Editing a minibinder against a coelacanth L1 protein

The target is the L1 transposable element RRM domain-containing protein of Latimeria chalumnae.

Target sequence: DVKLGKLDGANEDREVRISRLEEDLAHQTRFMGEMWDRVQDLENRGRRNNIRLLGIPEGVEGNGVSGPALLLTMLQDCLPLDAADSIKVEHAHRTLGPKPSSDQRPRSITARLLRFQDREHILRLARESAELRWRGRRIMIFPDMSRELAVQRKLFTPARHRCMELGLCYALQHPAVFWVTIDGRQRRFEDPEEAIQELNHLPDQNRREEGPQPQRESCRRRGSWRGEWRGRDAD

Starting binder sequence: QFEWPEAPVPEGKNVYAFFVLKDGEFIPLGAYETESDSDDQWDEYLEIMAAFAEELEEDEELFLFKYPANSR

Predicted complex (target, then binder):
């Protein structure tokens, strides 16, 4: 009787301690999230004057020309920049990582511009251009940005893989909404777990769609252009 | 609901296409054919998408579409 009362009291004490630890963990997790957000904001402010270039062949920076000077030449070659723009590049470098093979996409280049208005000017010209090329290769120029949304979008990787197995068209809408066309109807998922659970209930990739749609599903491969994006051109 | 924009041709290739939806119309930003379907390539296109998103106007929505090769 006394032993049972002691055991009940000790168990209740442990339950209180566990609940308090869980509350403390929740508070610490929230605090760490807030500090992480502040770090990300500070890093984004540090990237404010940065741009990134995709598609510049590997090895071009090894000709003894400094990164900034080479980058400025590239920008002048691919954008309608005036010599009066007087653009100054503070530094430019490749993204860290293993050097890709010649068949793979080149690593992106991050460059910092001295003046924010030069960054804005370059990005505006790049967006207004129908197609950017440097030495015959398609390139893209875009702002340097926070990686936080990329992590959230990667949570849809299992759903993406399932769509690839099933041959389904899918899309990601900013910030992190996953869309997929199933049986000619579009489904919208904000929760990655819901997306993969629903996709796993579909038959394997040997499934044929029921009956014809009036057109092919929205994931059609028809257009007036091939291989190279021409914007709104109709051939 | 919206109609997905048309994919580039030809059939049998994986295509990634970036669009901005504005006033009910998809405005193309670029499309890329690829031989690979690796997660590394997808991750790079997500970075490009995020970069475009920083320059969006208030009435614009950004999409990255994947049109599979249908390699049956």
């Amino acid at each position: 009787d006394v032993k049972l009362g002691k055991l009940d009291g000790a168990n209740e004490d442990r339950e209180v301690r566990i609940s308090r630890l869980e509350e403390d963990l929740a508070h610490q997790t929230r605090f760490m999230g807030e500090m992480w957000d502040r770090v990300q904001d500070l890093e984004n402010r540090g990237r404010r004057n940065n741009i990134r270039l995709l598609g510049i062949p590997e090895g071009v920076e090894g000709n003894g020309v400094s990164g900034p000077a080479l980058l400025l030449t590239m920008l002048q070659d691919c954008l309608p920049l005036d010599a009066a723009d007087s653009i100054k590049v503070e530094h430019a470098h490749r993204t860290l990582g293993p050097k890709p093979s010649s068949d793979q996409r080149p690593r992106s280049i991050t460059a910092r511009l001295l003046r924010f208005q030069d960054r804005e000017h370059i990005l505006r010209l790049a967006r207004e251009s129908a197609e950017l090329r440097w030495r015959g290769r398609r390139i893209m120029i875009f702002p340097d940005m926070s990686r936080e949304l990329a992590v959230q979008r990667k949570l849809f990787t299992p759903a993406r893989h399932r769509c690839m197995e099933l041959g389904l068209c899918y899309a990601l809408q900013h910030p992190a909404v996953f869309w997929v066309t199933i049986d000619g109807r579009q489904r919208r998922f904000e929760d990655p777990e819901e997306a993969i659970q629903e996709l796993n209930h579909l038959p394997d990739q040997n499934r044929r769609e029921e009956g014809p749609q009036p057109q092919r599903e929205s994931c059609r491969r028809r257009g007036s252009w091939r291989g190279e994006w021409r914007g709104r051109d109709a051939d | 609901q919206f109609e997905w924009p048309e994919a580039p041709v030809p059939e049998g290739k994986n295509v990634y296409a970036f669009f901005v939806l504005k006033d009910g119309e998809f405005i193309p930003l670029g499309a890329y054919e690829t031989e690979s379907d690796s997660d590394d390539q997808w991750d790079e296109y997500l970075e490009i998408m995020a970069a475009f998103a920083e320059e969006l106007e208030e009435d614009e929505e950004l999409f990255l579409f994947k049109y599979p090769a249908n390699s049956r």

Every structure and every effect on binding described here is computed, not measured.

The first mutant carries p.Ala50Asp, at a position in the binder's helix where alanine rests against target Met145. Predicted affinity is much higher, and this mutant becomes the incumbent, the design on which further edits are made. Asp50 forms a salt bridge with target Arg153 and a hydrogen bond to target His174. The pose also moves, but the likely source of the gain is a carboxylate meeting partners that a methyl group cannot satisfy.

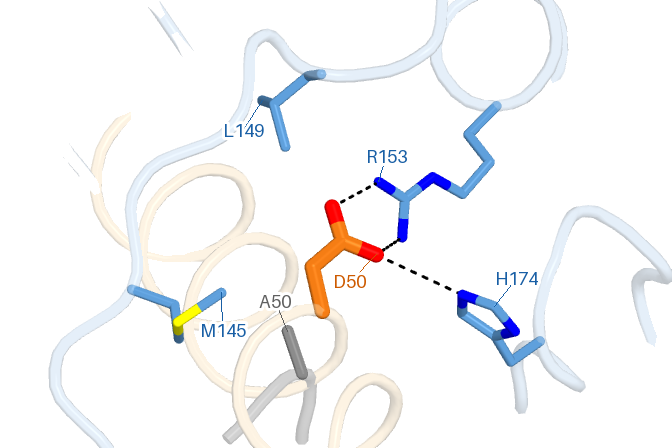
The p.Ala50Asp site, with the old side chain in gray, the new one in orange, and target Met145, Leu149, Arg153 and His174 in blue. Here and below, any dashes link polar atoms that lie close in one sampled model; some don't hold up in repeat predictions, and the text doesn't count them.

The edit p.Tyr45Glu replaces a helix tyrosine that only grazes target Leu54 and Arg105. The mutant scores about level with the incumbent and is not kept. Glu45 makes a salt bridge with Arg105, but the binder shifts and its Trp4 loses target Ala171, so gains and losses may cancel.

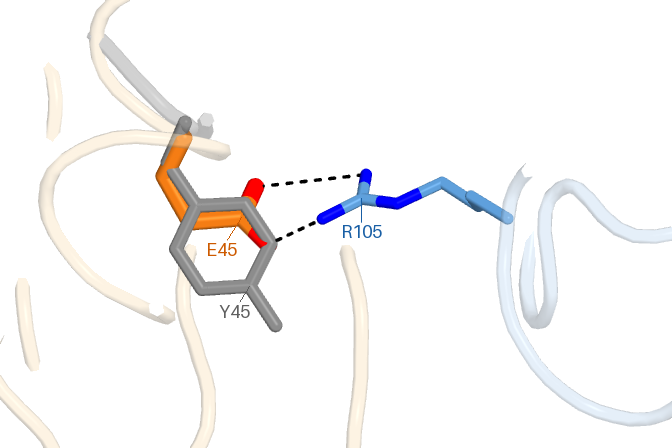
The p.Tyr45Glu site beside target Arg105, with the old binder laid onto the new pose.

In a binder loop, p.Val9Ser changes a valine in faint contact with target Gln215. Predicted affinity is far lower. Serine finds no lasting partner, and binder Phe19 and Pro28 come away from target Trp225. So slight an original contact does not explain the drop; perhaps valine helps shape the loop.

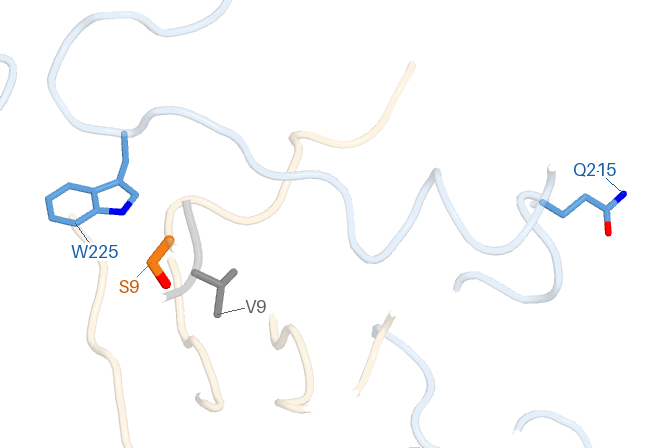
The p.Val9Ser site with target Gln215 and Trp225.

Next, p.Ala31Ser adds a hydroxyl to an alanine in the binder's second strand that lies against target Trp229. This mutant scores below the incumbent. Ser31 leaves the tryptophan and merely brushes target Arg138 and Met140, suggesting that in this pose a nonpolar side chain suits the aromatic ring better.

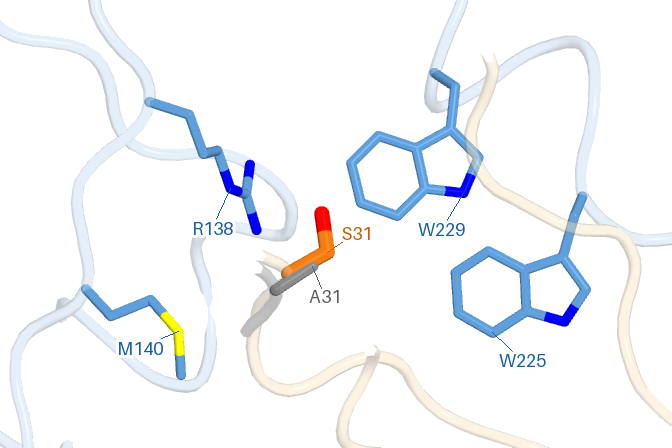
The p.Ala31Ser site with target Arg138, Met140, Trp225 and Trp229.

With p.Glu44Asp, a helix glutamate that forms salt bridges to target Arg52 and Arg105 is shortened by one carbon. The result is a much lower predicted affinity. Asp44 holds on to Arg105 but not Arg52, and binder Asp39 loses its hydrogen bond to target His161. Charge alone appears insufficient: glutamate's reach, and possibly its greater ease in a helix, seem to matter.

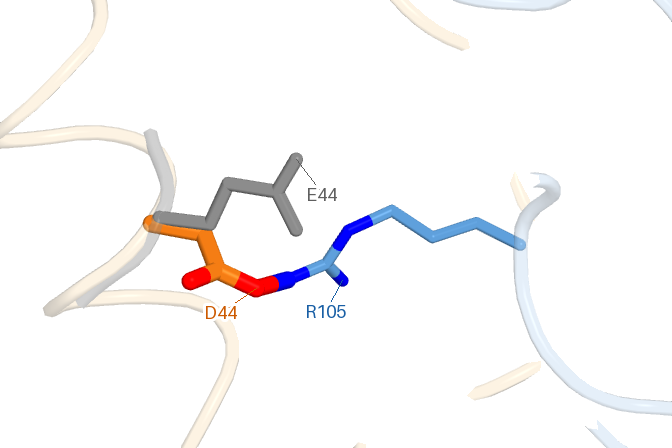
The p.Glu44Asp site beside target Arg105, with the old binder laid onto the new pose.

The edit p.Glu44Val swaps the same glutamate, the partner of target Arg52 and Arg105, for a branched nonpolar residue. It scores far below the incumbent. No reliable pose emerges, so there are no new contacts to read. Valine has neither glutamate's charge nor its length, which fits the idea that this design depends on a long acidic side chain here.

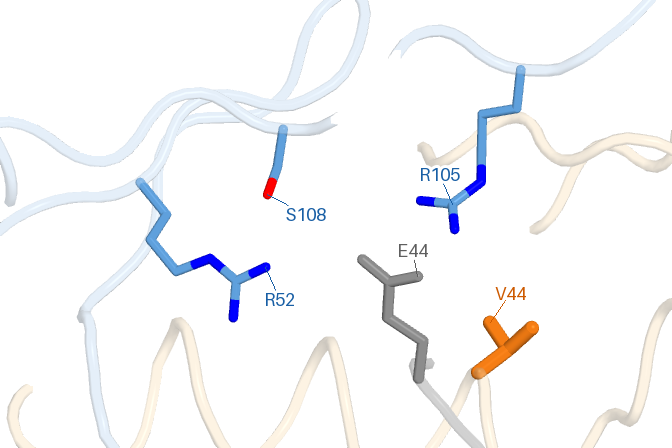
The p.Glu44Val mutant laid onto the earlier design's pose, with target Arg52, Arg105 and Ser108.

In the binder's third strand, p.Lys66Tyr replaces a lysine that leans on target Tyr170 and pairs with it backbone to backbone. Predicted affinity is higher, and the edit joins Asp50 in the incumbent. Tyr66 preserves those interactions and also reaches target Met164. Its ring probably covers this nonpolar patch better than a flexible, charged chain does.

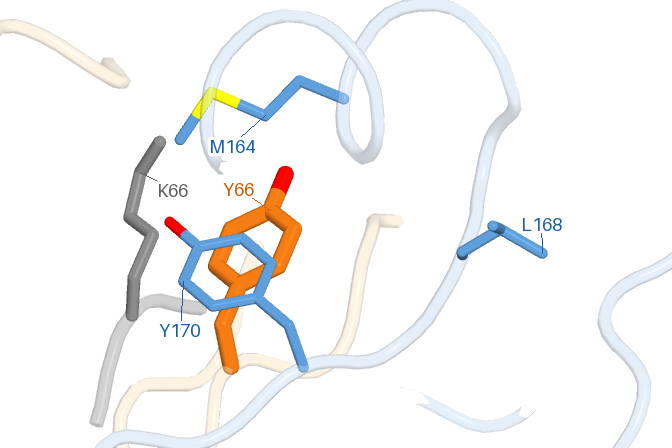
The p.Lys66Tyr site with target Met164, Leu168 and Tyr170.

The edit p.Tyr32Ile alters a second-strand residue that just skims target Gly227. The mutant scores above the incumbent and takes its place. Ile32 has no stable target contact, but the pose changes: binder Leu56 gains a backbone hydrogen bond with target Arg105, while binder Glu47 parts from target Arg52 and Phe142. The benefit seems indirect, possibly arising from isoleucine's preference for strands.

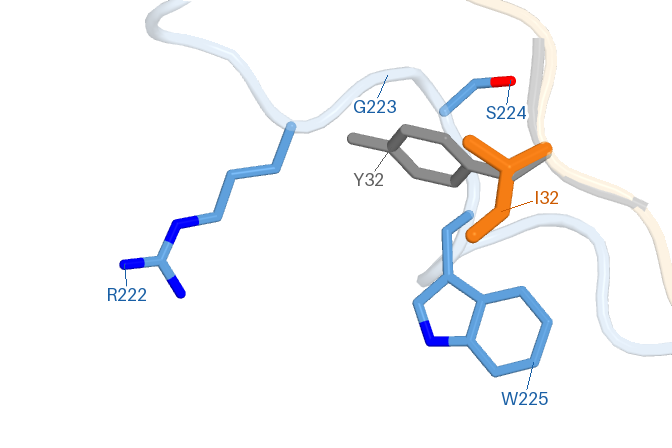
The p.Tyr32Ile site with target Arg222, Gly223, Ser224 and Trp225, the old binder laid onto the new pose.

A loop serine with no regular target partner is enlarged by p.Ser36Phe. Predicted affinity is essentially unchanged, and the incumbent stays. The phenylalanine finds no partner either, so its ring presumably has no target surface to bury itself against.

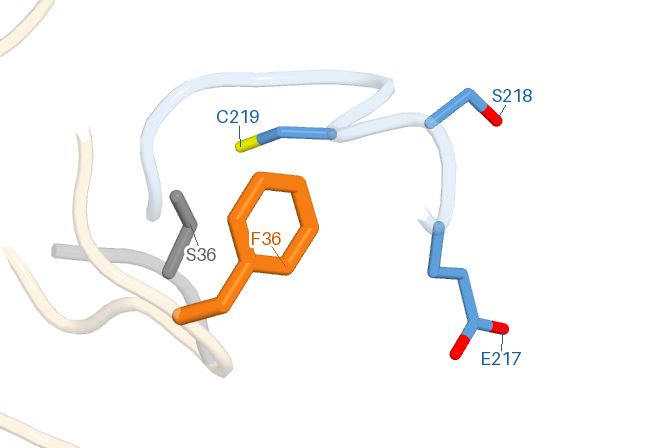
The p.Ser36Phe site with target Glu217, Ser218 and Cys219, the old binder laid onto the new pose.

Back in the helix, p.Ile48Trp replaces an isoleucine that makes no sustained target contact in the incumbent. This mutant has a far lower predicted affinity. Trp48 presses against target Leu54, Arg105 and Met140, but the hydrogen bonds from binder Asp50 to target His174 and from binder Leu56 to target Arg105 disappear. The bulky ring seems to win its contacts at the expense of a better overall arrangement.

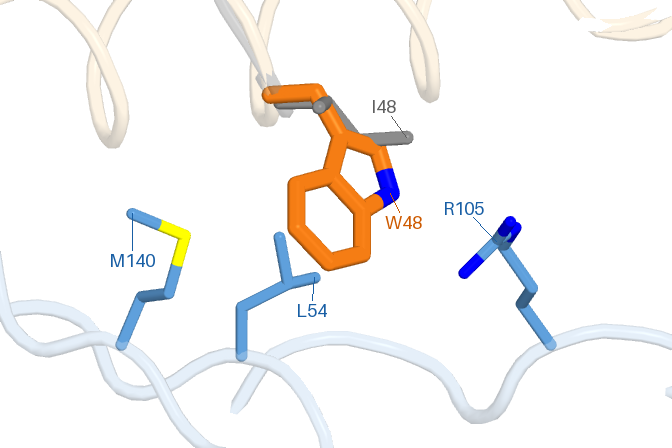
The p.Ile48Trp site with target Leu54, Arg105 and Met140, the old binder laid onto the new pose.

The edit p.Ile48Ala trims that same unengaged isoleucine. Mutant and incumbent score about alike, so isoleucine remains. Ala48 also stays clear of the target. Taken with the tryptophan, this suggests that the position adds little directly but can disturb the interface when it is too large.

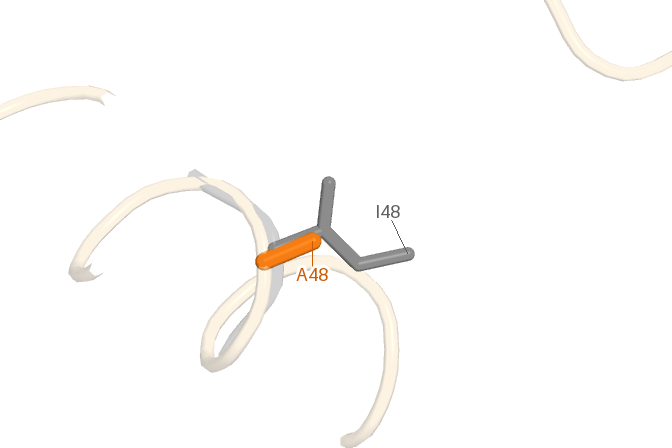
The p.Ile48Ala site, with the old binder laid onto the new pose and no target residue near enough to draw.

In p.Glu35Trp, the residue replaced is a loop glutamate without a consistent target contact. There is no appreciable change in predicted affinity, and the edit is set aside. Trp35 likewise fails to engage, probably because this position, like its neighbor 36, offers no easy route to the target.

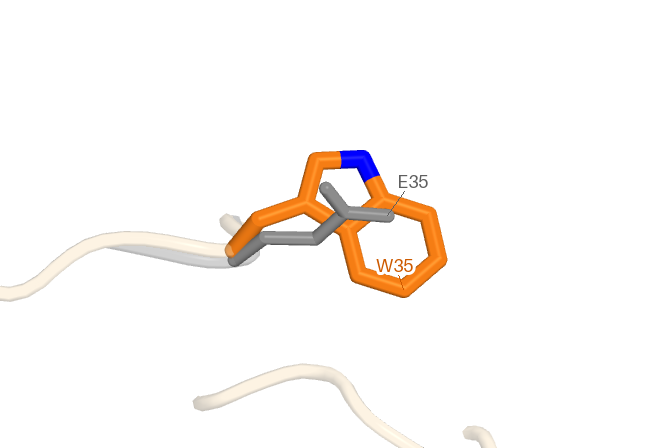
The p.Glu35Trp site, with the old binder laid onto the new pose and no target residue within drawing range.

The edit p.Ala31Glu returns to the second-strand alanine, which now only brushes target Trp225. The mutant scores on a par with the incumbent, which is retained. Glu31 has no steady partner. Unlike serine earlier, it replaces an alanine that has already left target Trp229, so there may be little left to lose.

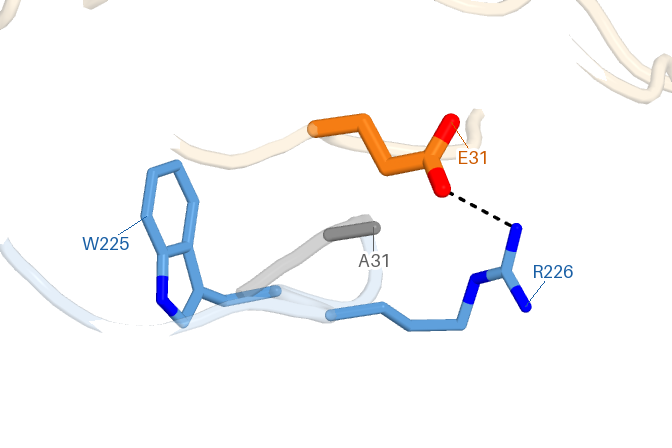
The p.Ala31Glu site with target Trp225 and Arg226.

With p.Tyr66Ala, the binder sheds the ring that sits against target Met164 and Tyr170. Predicted affinity is lower. Ala66 keeps the backbone hydrogen bond and some packing with Tyr170 but does not reach Met164. Both lysine and alanine lack that contact and score below tyrosine, which supports the inference that covering Met164 from this position helps.

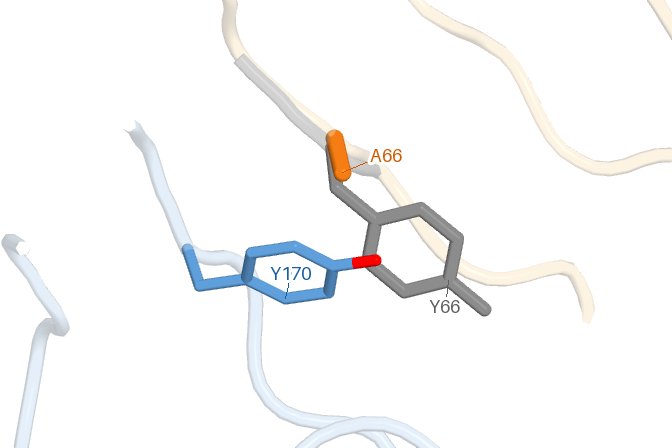
The p.Tyr66Ala site beside target Tyr170, with the old binder laid onto the new pose.

The edit p.Gly30Glu gives a side chain to a second-strand glycine that lightly touches target Trp225 and Arg230. It scores below the incumbent. Glu30 forms a salt bridge with target Arg105, while binder Leu56 loses its backbone hydrogen bond and packing with that arginine. The new pairing may displace a more useful one.

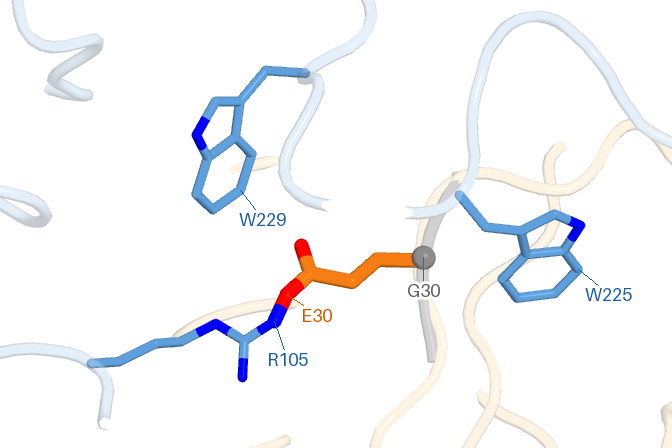
The p.Gly30Glu site with target Arg105, Trp225 and Trp229, the old binder laid onto the new pose.

In the helix, p.Trp42Gly removes a tryptophan nestled against target Arg160, Tyr170 and Leu172. The mutant scores far below the incumbent. Gly42 hardly reaches Arg160, and binder Asp39 loses its bonds to target Arg160 and His161. The ring likely anchors this region, although glycine may also loosen the helix.

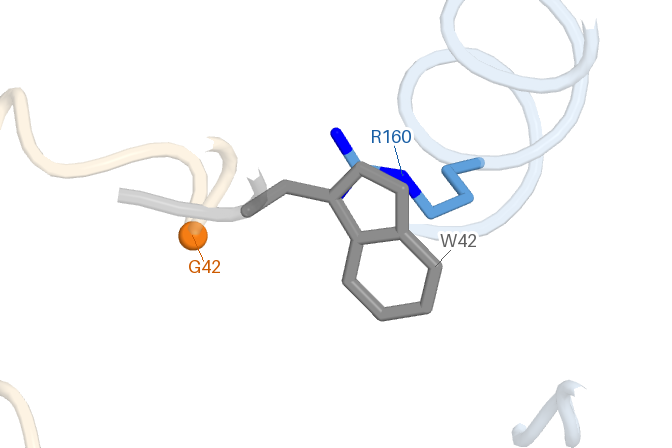
The p.Trp42Gly site beside target Arg160, with the old binder laid onto the new pose.

The best design overall carries p.Tyr32Ile, p.Ala50Asp and p.Lys66Tyr. Its predicted affinity is far higher than that of the starting binder, and its interface is modelled with confidence.

Final binder sequence: QFEWPEAPVPEGKNVYAFFVLKDGEFIPLGAIETESDSDDQWDEYLEIMDAFAEELEEDEELFLFYYPANSR

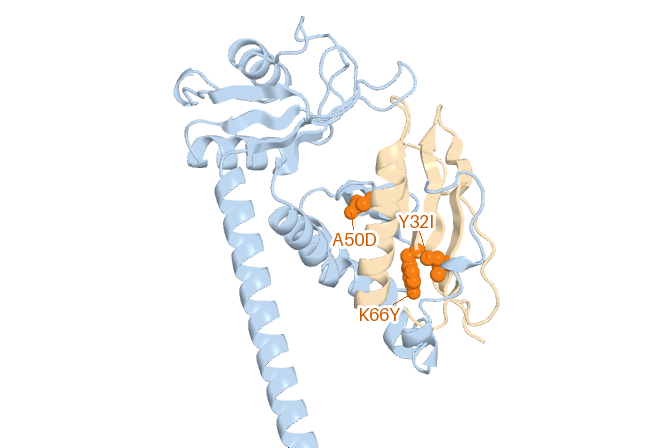
The whole final complex, with the target in pale blue, the binder in pale orange and the side chains changed from the start as orange spheres.

Against this target, the predictions favor a binder whose third strand pairs with the target's backbone, with binder Leu62, Leu64 and Tyr66 bonding to target His174, Leu172 and Tyr170, respectively. Around that pairing they favor large aromatic side chains: tyrosine at binder position 66 to reach target Met164, and tryptophan at 42 against target Arg160, Tyr170 and Leu172. Binder Phe2 and Trp4 add packing around target Trp179, though no edit tests them.

The predictions also favor acidic helix residues facing the target's basic helix. The clearest case is binder Asp50, which meets target Arg153 and nearby His174. Binder Asp39 and Asp43, both untested, pair with target Arg160 and Lys154. Isoleucine is preferred to tyrosine at binder position 32, and in the earlier pose where they are tested, Val9 and Glu44 are strongly preferred to their replacements, although none of these makes a steady target contact in the final complex.

The changes to avoid, by these predictions, are stripping the rings from binder positions 42 and 66, shortening Glu44, and placing tryptophan at 48, glutamate at 30, or serine at 9 or 31. Aromatic residues at loop positions 35 and 36 bring no predicted gain. A new salt bridge or packing contact appears worthwhile only when it outweighs what the rest of the interface gives up to accommodate it.